Scientist: What stands out on this target, an IstB-like ATP binding protein from bacteria, is a lysine in its nucleotide-binding loop, close to the strand and helix that a 75-residue minibinder is meant to cover. Here are both chains.
Target sequence: MPSDAQLKLKHLSSLKFIKDGQNVIFSGNCGTGKTHISIALGIKACLEGYKVLFTIVPLFITQLKELKSNKSLRGYQNKLSKYDLVILDEFGYISADNEGAELLFTHISLRTGQKSTIITTNLSFDSWGEILVTQL
Starting binder: RFLVTDIEIEEDEDGNPYQAIEFYDLEDGKLTFLRRVELPMNENEDYVVFLDDDGRVVIFRYDKEEEELYIDIIR

Predicted starting complex, target first:
């Protein structure tokens, strides 16, 4: 089945970042297509047999806050540990919310070294670098 | 530890736009510059870039018209 498109997708080692548990932050202006390419990466990972979660950061933080108030946060952490790849889209709208940021990075830190997390942001590196440096 | 990729659009001396991609290592609250690459502008494509363990630049290119994902490797 040698087509031009499928030949270019034969680099299975390109998903090595998931196997190695690499965490990545994609930064850049709107219009760089980070959401589209993150979805494509997630689909490719699913096709390779990985368990993938894709969500947007504001919804994820809202869910974490609700779970904290209901004392269900540890159970959700166990659920998250089963995903090989977690894609958190549109980070940057939480820079003024310290509780949300702490919850987010706590769950990311629990995955570090074991599973892979991708974060995308439309803000420039300088615009949100303070919260990134403080939390990580 | 995080790999940070930052993509900005810059212009050369002739005013031609290009994409400047910089890689940083983020560990323990410290950013360390790793590498910079420059790629030509292609309005029909979006891409994300990784730096692998061997220091190679791995580009995931998405063609918006064909809706296909390509993988390129640059030393």
């Amino acid at each position: 089945m040698p087509s031009d498109a499928q030949l270019k997708l034969k680099h299975l080692s390109s998903l090595k970042f998931i196997k190695d548990g690499q965490n990545v932050i994609f930064s850049g202006n709107c219009g760089t297509g980070k959401t589209h390419i993150s979805i494509a990466l997630g689909i490719k990972a699913c096709l390779e047999g990985y368990k993938v979660l894709f969500t947007i950061v504001p919804l994820f933080i809202t869910q974490l806050k609700e779970l904290k108030s209901n004392k269900s946060l540890r159970g959700y952490q166990n659920k998250l540990s089963k995903y090989d790849l977690v894609i958190l889209d549109e980070f940057g709208y939480i820079s003024a919310d310290n509780e949300g940021a702490e919850l987010l990075f706590t769950h990311i830190s629990l995955r570090t070294g074991q599973k892979s997390t991708i974060i995308t942001t439309n803000l420039s590196f300088d615009s949100w670098g303070e919260i990134l440096v403080t939390q990580l | 530890r995080f790999l940070v990729t930052d993509i900005e659009i810059e212009e050369d001396e002739d005013g031609n736009p290009y994409q400047a991609i910089e890689f940083y290592d983020l560990e323990d609250g410290k950013l360390t510059f790793l590498r910079r690459v420059e790629l030509p502008m292609n309005e029909n494509e979006d891409y994300v870039v990784f730096l692998d363990d061997d220091g190679r630049v791995v580009i995931f290119r998405y063609d918006k018209e064909e809706e296909e994902l390509y993988i390129d490797i640059i030393r």
That lysine is K34, and nearby lie the target's strand residues N23 to S27 and its helix residues H36 to K44. How far can we trust what we say about them?

Colleague: Only as far as the models go. Structures and rankings alike are computed, not measured, so real binding could respond differently to any of these swaps. In the starting design, binder strand 1 pairs with the target strand through backbone H-bonds to N23, I25 and S27, and strands 4 to 6 lie over the helix side.

Scientist: The first design is F2A+I7L+L26V. F2 and I7 are on strand 1, L26 on strand 2. What happens?

Colleague: It ranks worse, so the start remains the working design. F2 had packed on the target's N23, V24, I25, I108, I119 and L136, L26 on L132 and L136, and I7 had paired its backbone with S27. The model finds no pose it trusts for the variant, so there are no new contacts to read. A2 and V26 are both smaller, which may leave greasy surface uncovered, but the three swaps can't be separated.

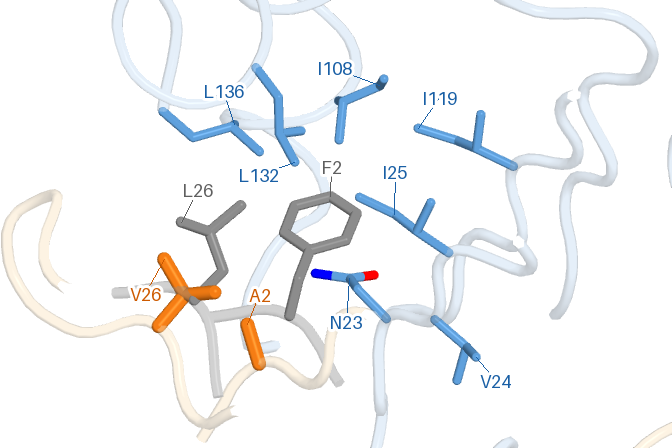
F2A and L26V laid onto the earlier design's pose, near target residues N23, V24, I25, I108, I119, L132 and L136; old side chains are gray, new ones orange and the target's residues blue. Dashes in these pictures mark polar contacts in a single prediction; the discussion ignores those that don't recur across predictions.

Scientist: Next is D6H+F50M+I74L, on strands 1, 4 and 6.

Colleague: Predicted binding is stronger, and all three swaps join the working design. H6 keeps D6's H-bond to the target's S27 and its packing on S27 and F125. M50 still covers F17, V24 and F26 but gives up L41, while position 74 has no steady contact either way. Elsewhere, Y62 gains an H-bond to H36. One possible reason is that an aromatic ring suits F125 better than an acid does, though the gain belongs to the set.

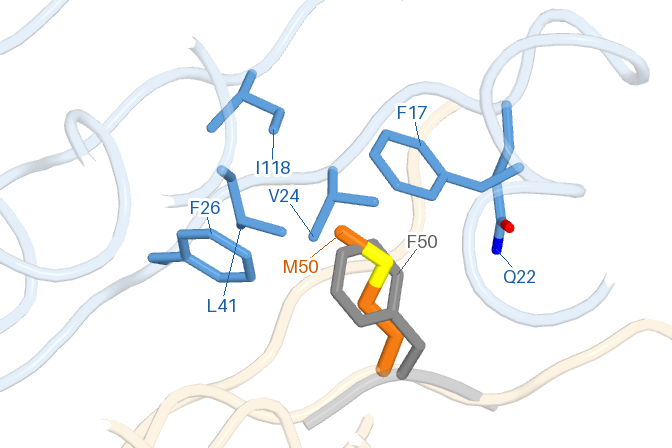
F50M beside target residues F17, Q22, V24, F26, L41 and I118.

Scientist: Now Y47Q+V48M, neighbours on strand 4. V48 faces the target's F26 and I37.

Colleague: This design is predicted to improve binding, and both swaps are kept. M48 holds on to F26 and I37 and also reaches K34, the loop lysine. Position 47 only grazes the target before and after. The salt bridge to the target's K16 passes from D53 to D54, and Y62 loses its H-bond to H36. The likeliest help is methionine's extra length, which covers more of the target.

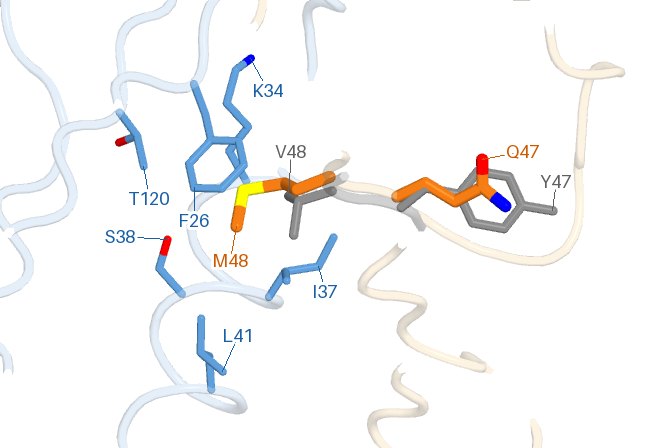
V48M and Y47Q near target residues F26, K34, I37, S38, L41 and T120.

Scientist: What about M48D+I71S? That puts an acid on strand 4 and a small polar residue on strand 6.

Colleague: Binding is predicted to weaken, so M48 and I71 stay. D48 still lies against F26 and I37 but no longer contacts K34. I71 had packed on the target's S14 and K44; S71 makes only glancing contacts around K10 to S14. R1 also loses its backbone H-bond to N23. An acid is probably poor company for F26 and I37, though I71S may share the blame.

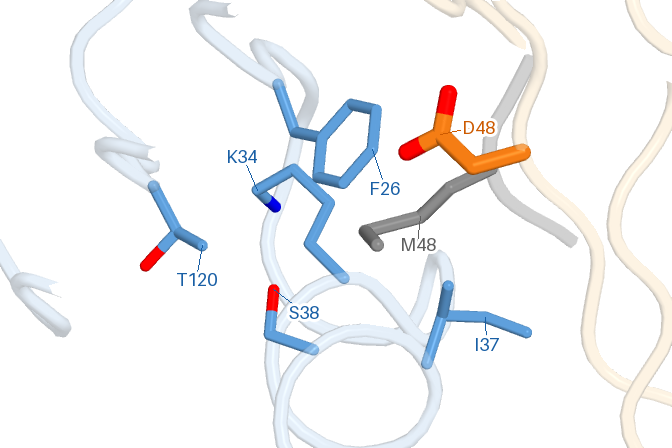
M48D near target residues F26, K34, I37, S38 and T120.

Scientist: Then F2Y+L26M+D28A, with D28 in the loop after strand 2.

Colleague: It ranks far worse, and the working design is unchanged. F2 had been buried against N23, V24, I25, I108 and I119, L26 had packed on L136, and D28 had only brushed L136. Again no trustworthy pose emerges, so the new contacts are unknown. Tyrosine's hydroxyl may sit badly among such greasy neighbours, but nothing here isolates it from the other two swaps.

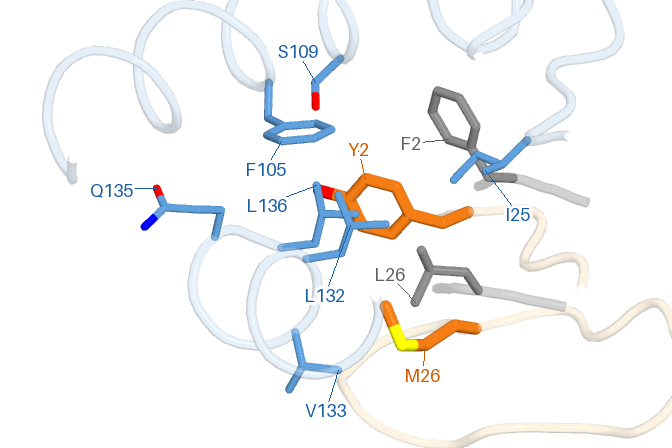
F2Y and L26M laid onto the earlier design's pose, near target residues I25, F105, S109, L132, V133, Q135 and L136.

Scientist: F2M+V49I keeps both positions greasy. V49 is on strand 4. Does that work?

Colleague: Predicted binding is much weaker, so neither swap is carried forward. This time there is a pose to read. M2 contacts the target's N23, I25 and I108 and picks up F105, but loses V24 and I119. R1's backbone H-bond to N23 goes too. Position 49 lightly touches F26 in both versions. Methionine lacks phenylalanine's ring, which may be why it fills this site less well, although V49I could also contribute.

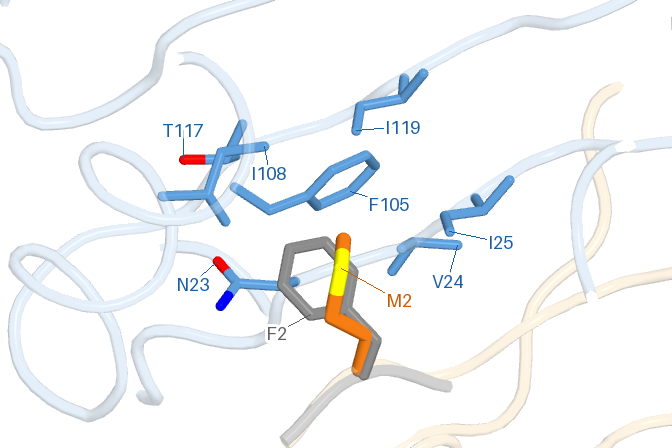
F2M near target residues N23, V24, I25, F105, I108, T117 and I119.

Scientist: The next design is L26K+L69H+I71V, one swap on strand 2 and two on strand 6.

Colleague: Binding is predicted to be severely impaired, and the working design stands. Before the swaps, L26 packed on the target's L136, L69 on A40, L41 and K44, and I71 on S14 and K44. The variant yields no reliable pose. A charged lysine and a polar histidine replacing two leucines at greasy contacts is a reasonable suspect, with I71V the mildest change of the three.

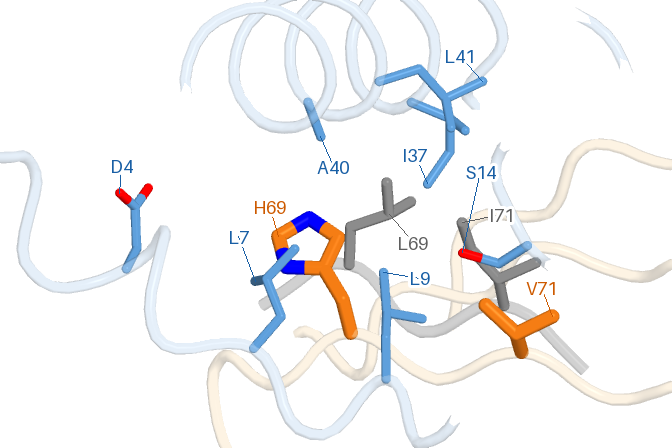
L69H and I71V near target residues D4, L7, L9, S14, I37, A40 and L41.

Scientist: And V49A+R75N? Position 75 is the binder's last residue.

Colleague: This one ranks better, and both swaps enter the working design. The direct contacts don't explain why: A49 grazes F26 just as V49 did, and position 75 has no steady contact before or after. Around them, D46 gains an H-bond to the target's H36 and F60 packs on I37, while L3 loses V24 and M50 loses F26. Perhaps the smaller side chain at 49 simply eases the fit.

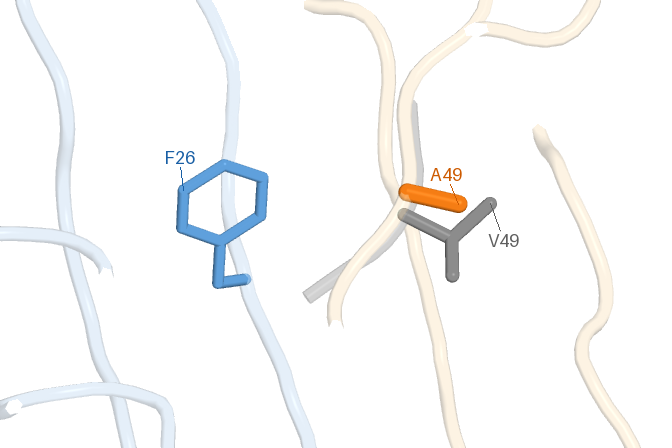
V49A near target residue F26.

Scientist: G29W+R61L puts a large aromatic into a loop that sits by the end of the target chain.

Colleague: Predicted binding is greatly reduced, so G29 and R61 remain. W29 does find partners, packing on the target's F105, L132 and Q135. Yet R1 loses its H-bond to N23, F2 loses L136 and L26 loses V133. Position 61 barely meets I37 either way. The bulk of tryptophan may push its neighbours out of place, so new contacts at one residue don't guarantee a better whole.

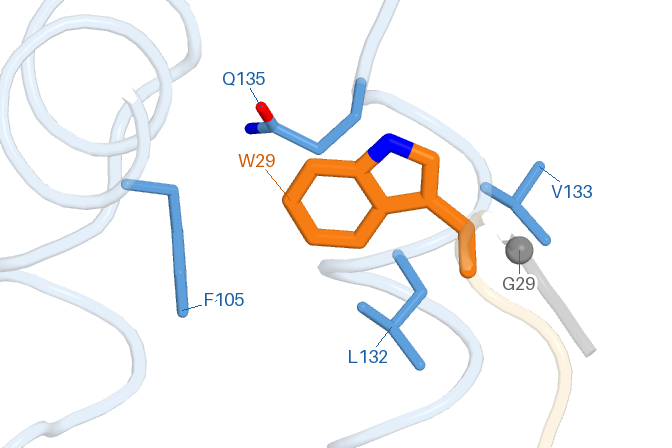
G29W near target residues F105, L132, V133 and Q135.

Scientist: How does A49L+E67Y+I71N do?

Colleague: It is predicted to weaken binding, and none of it is kept. I71 had paired its backbone with the target's L12 and packed on K44; N71 only skims H11 and S13. L49 still just touches F26, and position 67 meets nothing before or after. Some contacts are gained, including a salt bridge from D53 to K16, but they don't rescue the ranking. Polar asparagine probably replaces isoleucine's greasy contact poorly, though A49L may matter too.

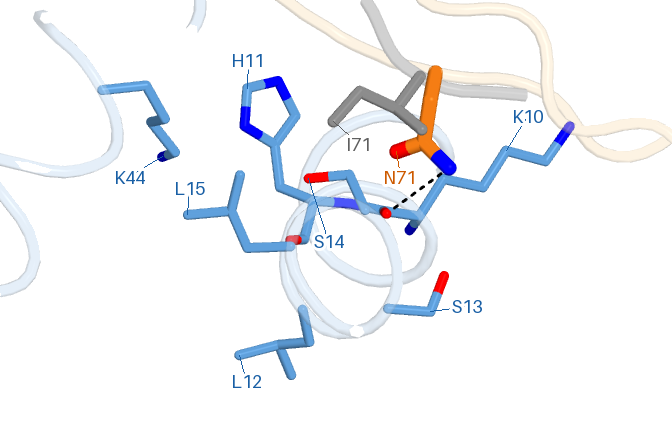
I71N near target residues K10, H11, L12, S13, S14, L15 and K44.

Scientist: Next, F2H+L31H+D52T. L31 is on strand 3, and D52 ends strand 4.

Colleague: It ranks far worse, leaving the working design as it was. F2 had packed on six target residues, N23, V24, I25, I108, I119 and L136; L31 had packed on F125, and D52 had only a faint contact with Q22. No dependable pose comes out. Two greasy side chains turn polar at once, which plausibly costs contact, but their shares can't be divided.

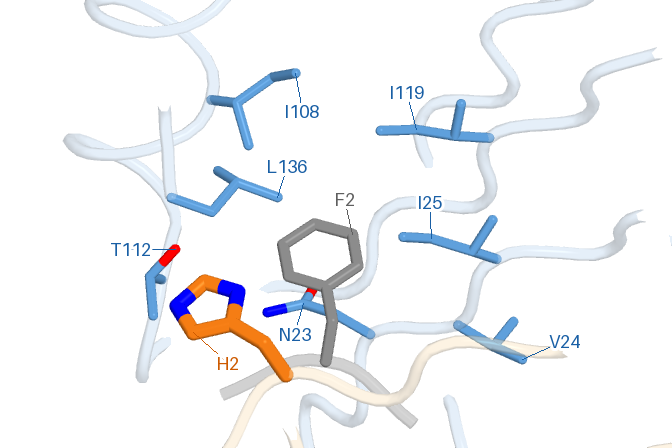
F2H laid onto the earlier design's pose, near target residues N23, V24, I25, I108, T112, I119 and L136.

Scientist: L26F+M50F adds two aromatics, and it returns position 50 to its starting residue.

Colleague: Binding is predicted to be much weaker, so L26 and M50 stay. F50 packs on the target's F17 and V24, exactly as M50 did. F26 of the binder trades L136 for L132 while keeping V133, and R1 loses its H-bond to N23. The larger ring at 26 may not fit where leucine does, but the contacts don't settle which swap does the damage.

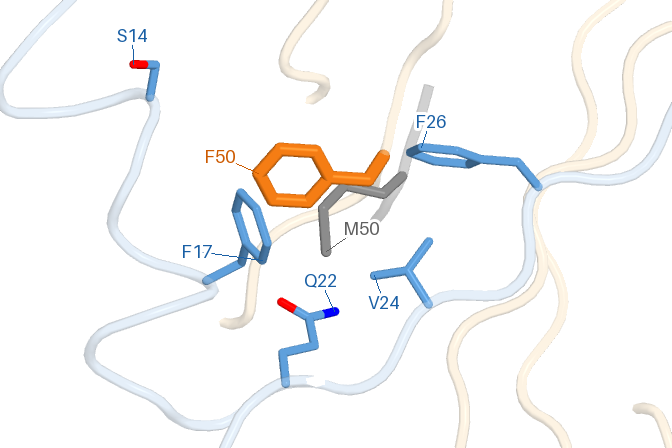
M50F near target residues S14, F17, Q22, V24 and F26.

Scientist: Y62H+E67A+L69E works on strands 5 and 6, over the target's helix.

Colleague: Predicted binding is weaker, and all three swaps are dropped. Y62 had packed on H36 and A40; H62 only brushes I37. L69 had packed on A40, L41 and K44, and E69 keeps just A40, with no salt bridge to K44. Position 67 touches nothing in either version. Both contacting swaps give up greasy surface, which probably explains some of the drop.

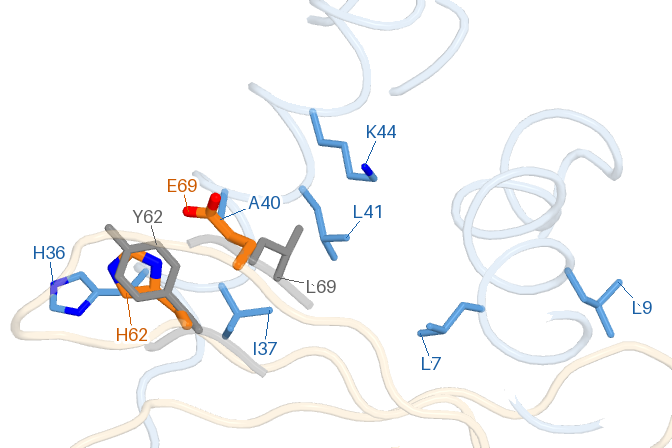
L69E and Y62H near target residues L7, L9, H36, I37, A40, L41 and K44.

Scientist: G29D+D53L+D72I changes two loop residues and one on strand 6. D53 sits close to the target's D20, so there is a like charge to remove.

Colleague: Even so, the design ranks worse, and nothing is carried forward. L53 still packs on Q22 and adds a backbone H-bond to it. But D29 has no steady contact, I72 loses a light touch on L12, and R1, F2 and L26 lose the same contacts with N23, L136 and V133 as they did with G29W. That repeat hints that position 29 tolerates side chains poorly, though the swaps aren't separated.

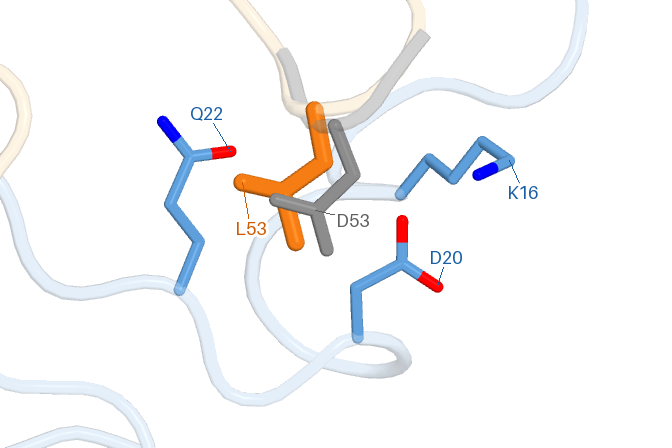
D53L near target residues K16, D20 and Q22.

Scientist: What does L51G+E67H do on strands 4 and 6?

Colleague: It is predicted to impair binding badly, so L51 and E67 remain. L51 gives the target's Q22 a backbone H-bond, and with G51 that is gone, as is R1's to N23. Position 67 is again without contact. Glycine is more flexible than leucine and may loosen the strand, which would make L51G the likelier cause, but it isn't tested alone.

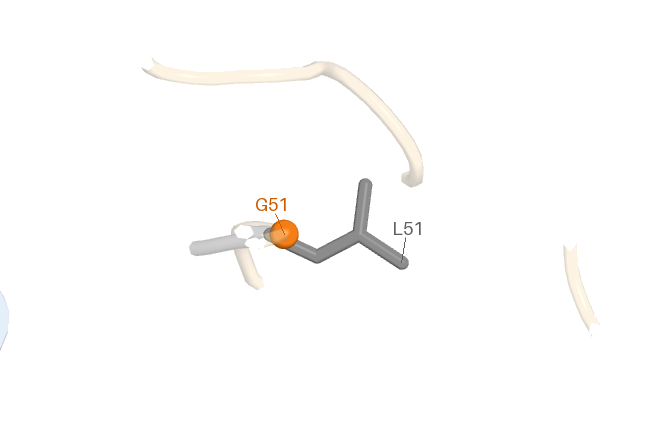
L51G on binder strand 4, with no target residue close enough to be drawn.

Scientist: And L3S+T5A+R56E, two swaps on the pairing strand and one on strand 5?

Colleague: Predicted binding is improved, and all three swaps are adopted. S3 and A5 keep the backbone pairing with N23, I25 and S27, and S3 adds an H-bond to the target's Q22. E56 loses R56's faint contact with K16. On strand 6, I71 now packs on L15 and N75 pairs its backbone with K8. Serine's polarity probably suits Q22 better than leucine did, but the gain can't be assigned to one swap.

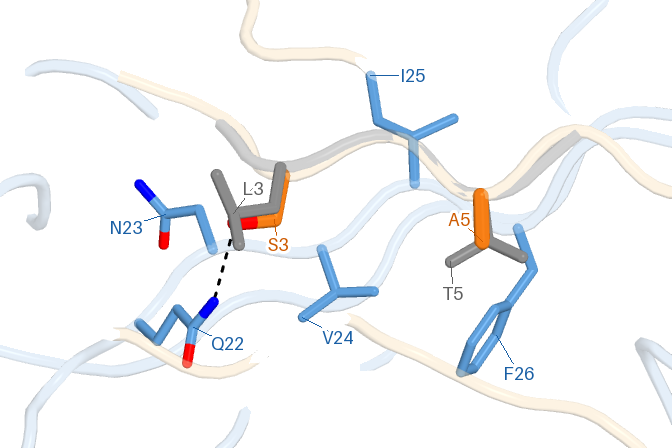
L3S and T5A near target residues Q22, N23, V24, I25 and F26.

Scientist: So where does the working design end up?

Colleague: This last version is the overall best, and it ranks far better than the start. It carries L3S, T5A, D6H, Y47Q, V48M, V49A, F50M, R56E, I74L and R75N.
Final binder: RFSVAHIEIEEDEDGNPYQAIEFYDLEDGKLTFLRRVELPMNENEDQMAMLDDDGEVVIFRYDKEEEELYIDILN

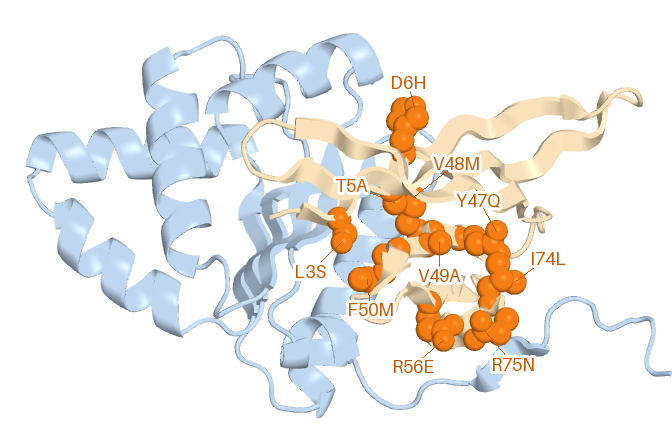
The whole final complex, with the target in pale blue, the binder in pale orange and the side chains that differ from the start as orange spheres.

Scientist: What does this target want from a binder, then?

Colleague: The predictions favor a strand that pairs with the target's N23, I25 and S27, with small or polar side chains accepted at 3 and 5, and histidine at 6 beside S27 and F125. They favor phenylalanine at 2: alanine, tyrosine, methionine and histidine all rank worse there, though always alongside other swaps. Leucine at 26 has the same record against valine, methionine, lysine and phenylalanine.

Scientist: And on the helix side?

Colleague: Long, greasy methionine at 48, covering F26, K34 and I37, and methionine at 50 against F17 and V24. Position 49 seems to prefer alanine, since isoleucine and leucine appear only in designs that lose. Y62, L69 and I71 are best left to cover A40, L41, K44 and the L12 to L15 stretch. Acids have a place where the target offers a partner: D54 with K16, and D46 with H36.

Scientist: What should be avoided?

Colleague: Polar or charged side chains at the greasy contacts, any side chain at G29, and glycine at 51. Most of those warnings come from combined swaps, so single swaps at 2, 26 and 29 would be the most useful to test next.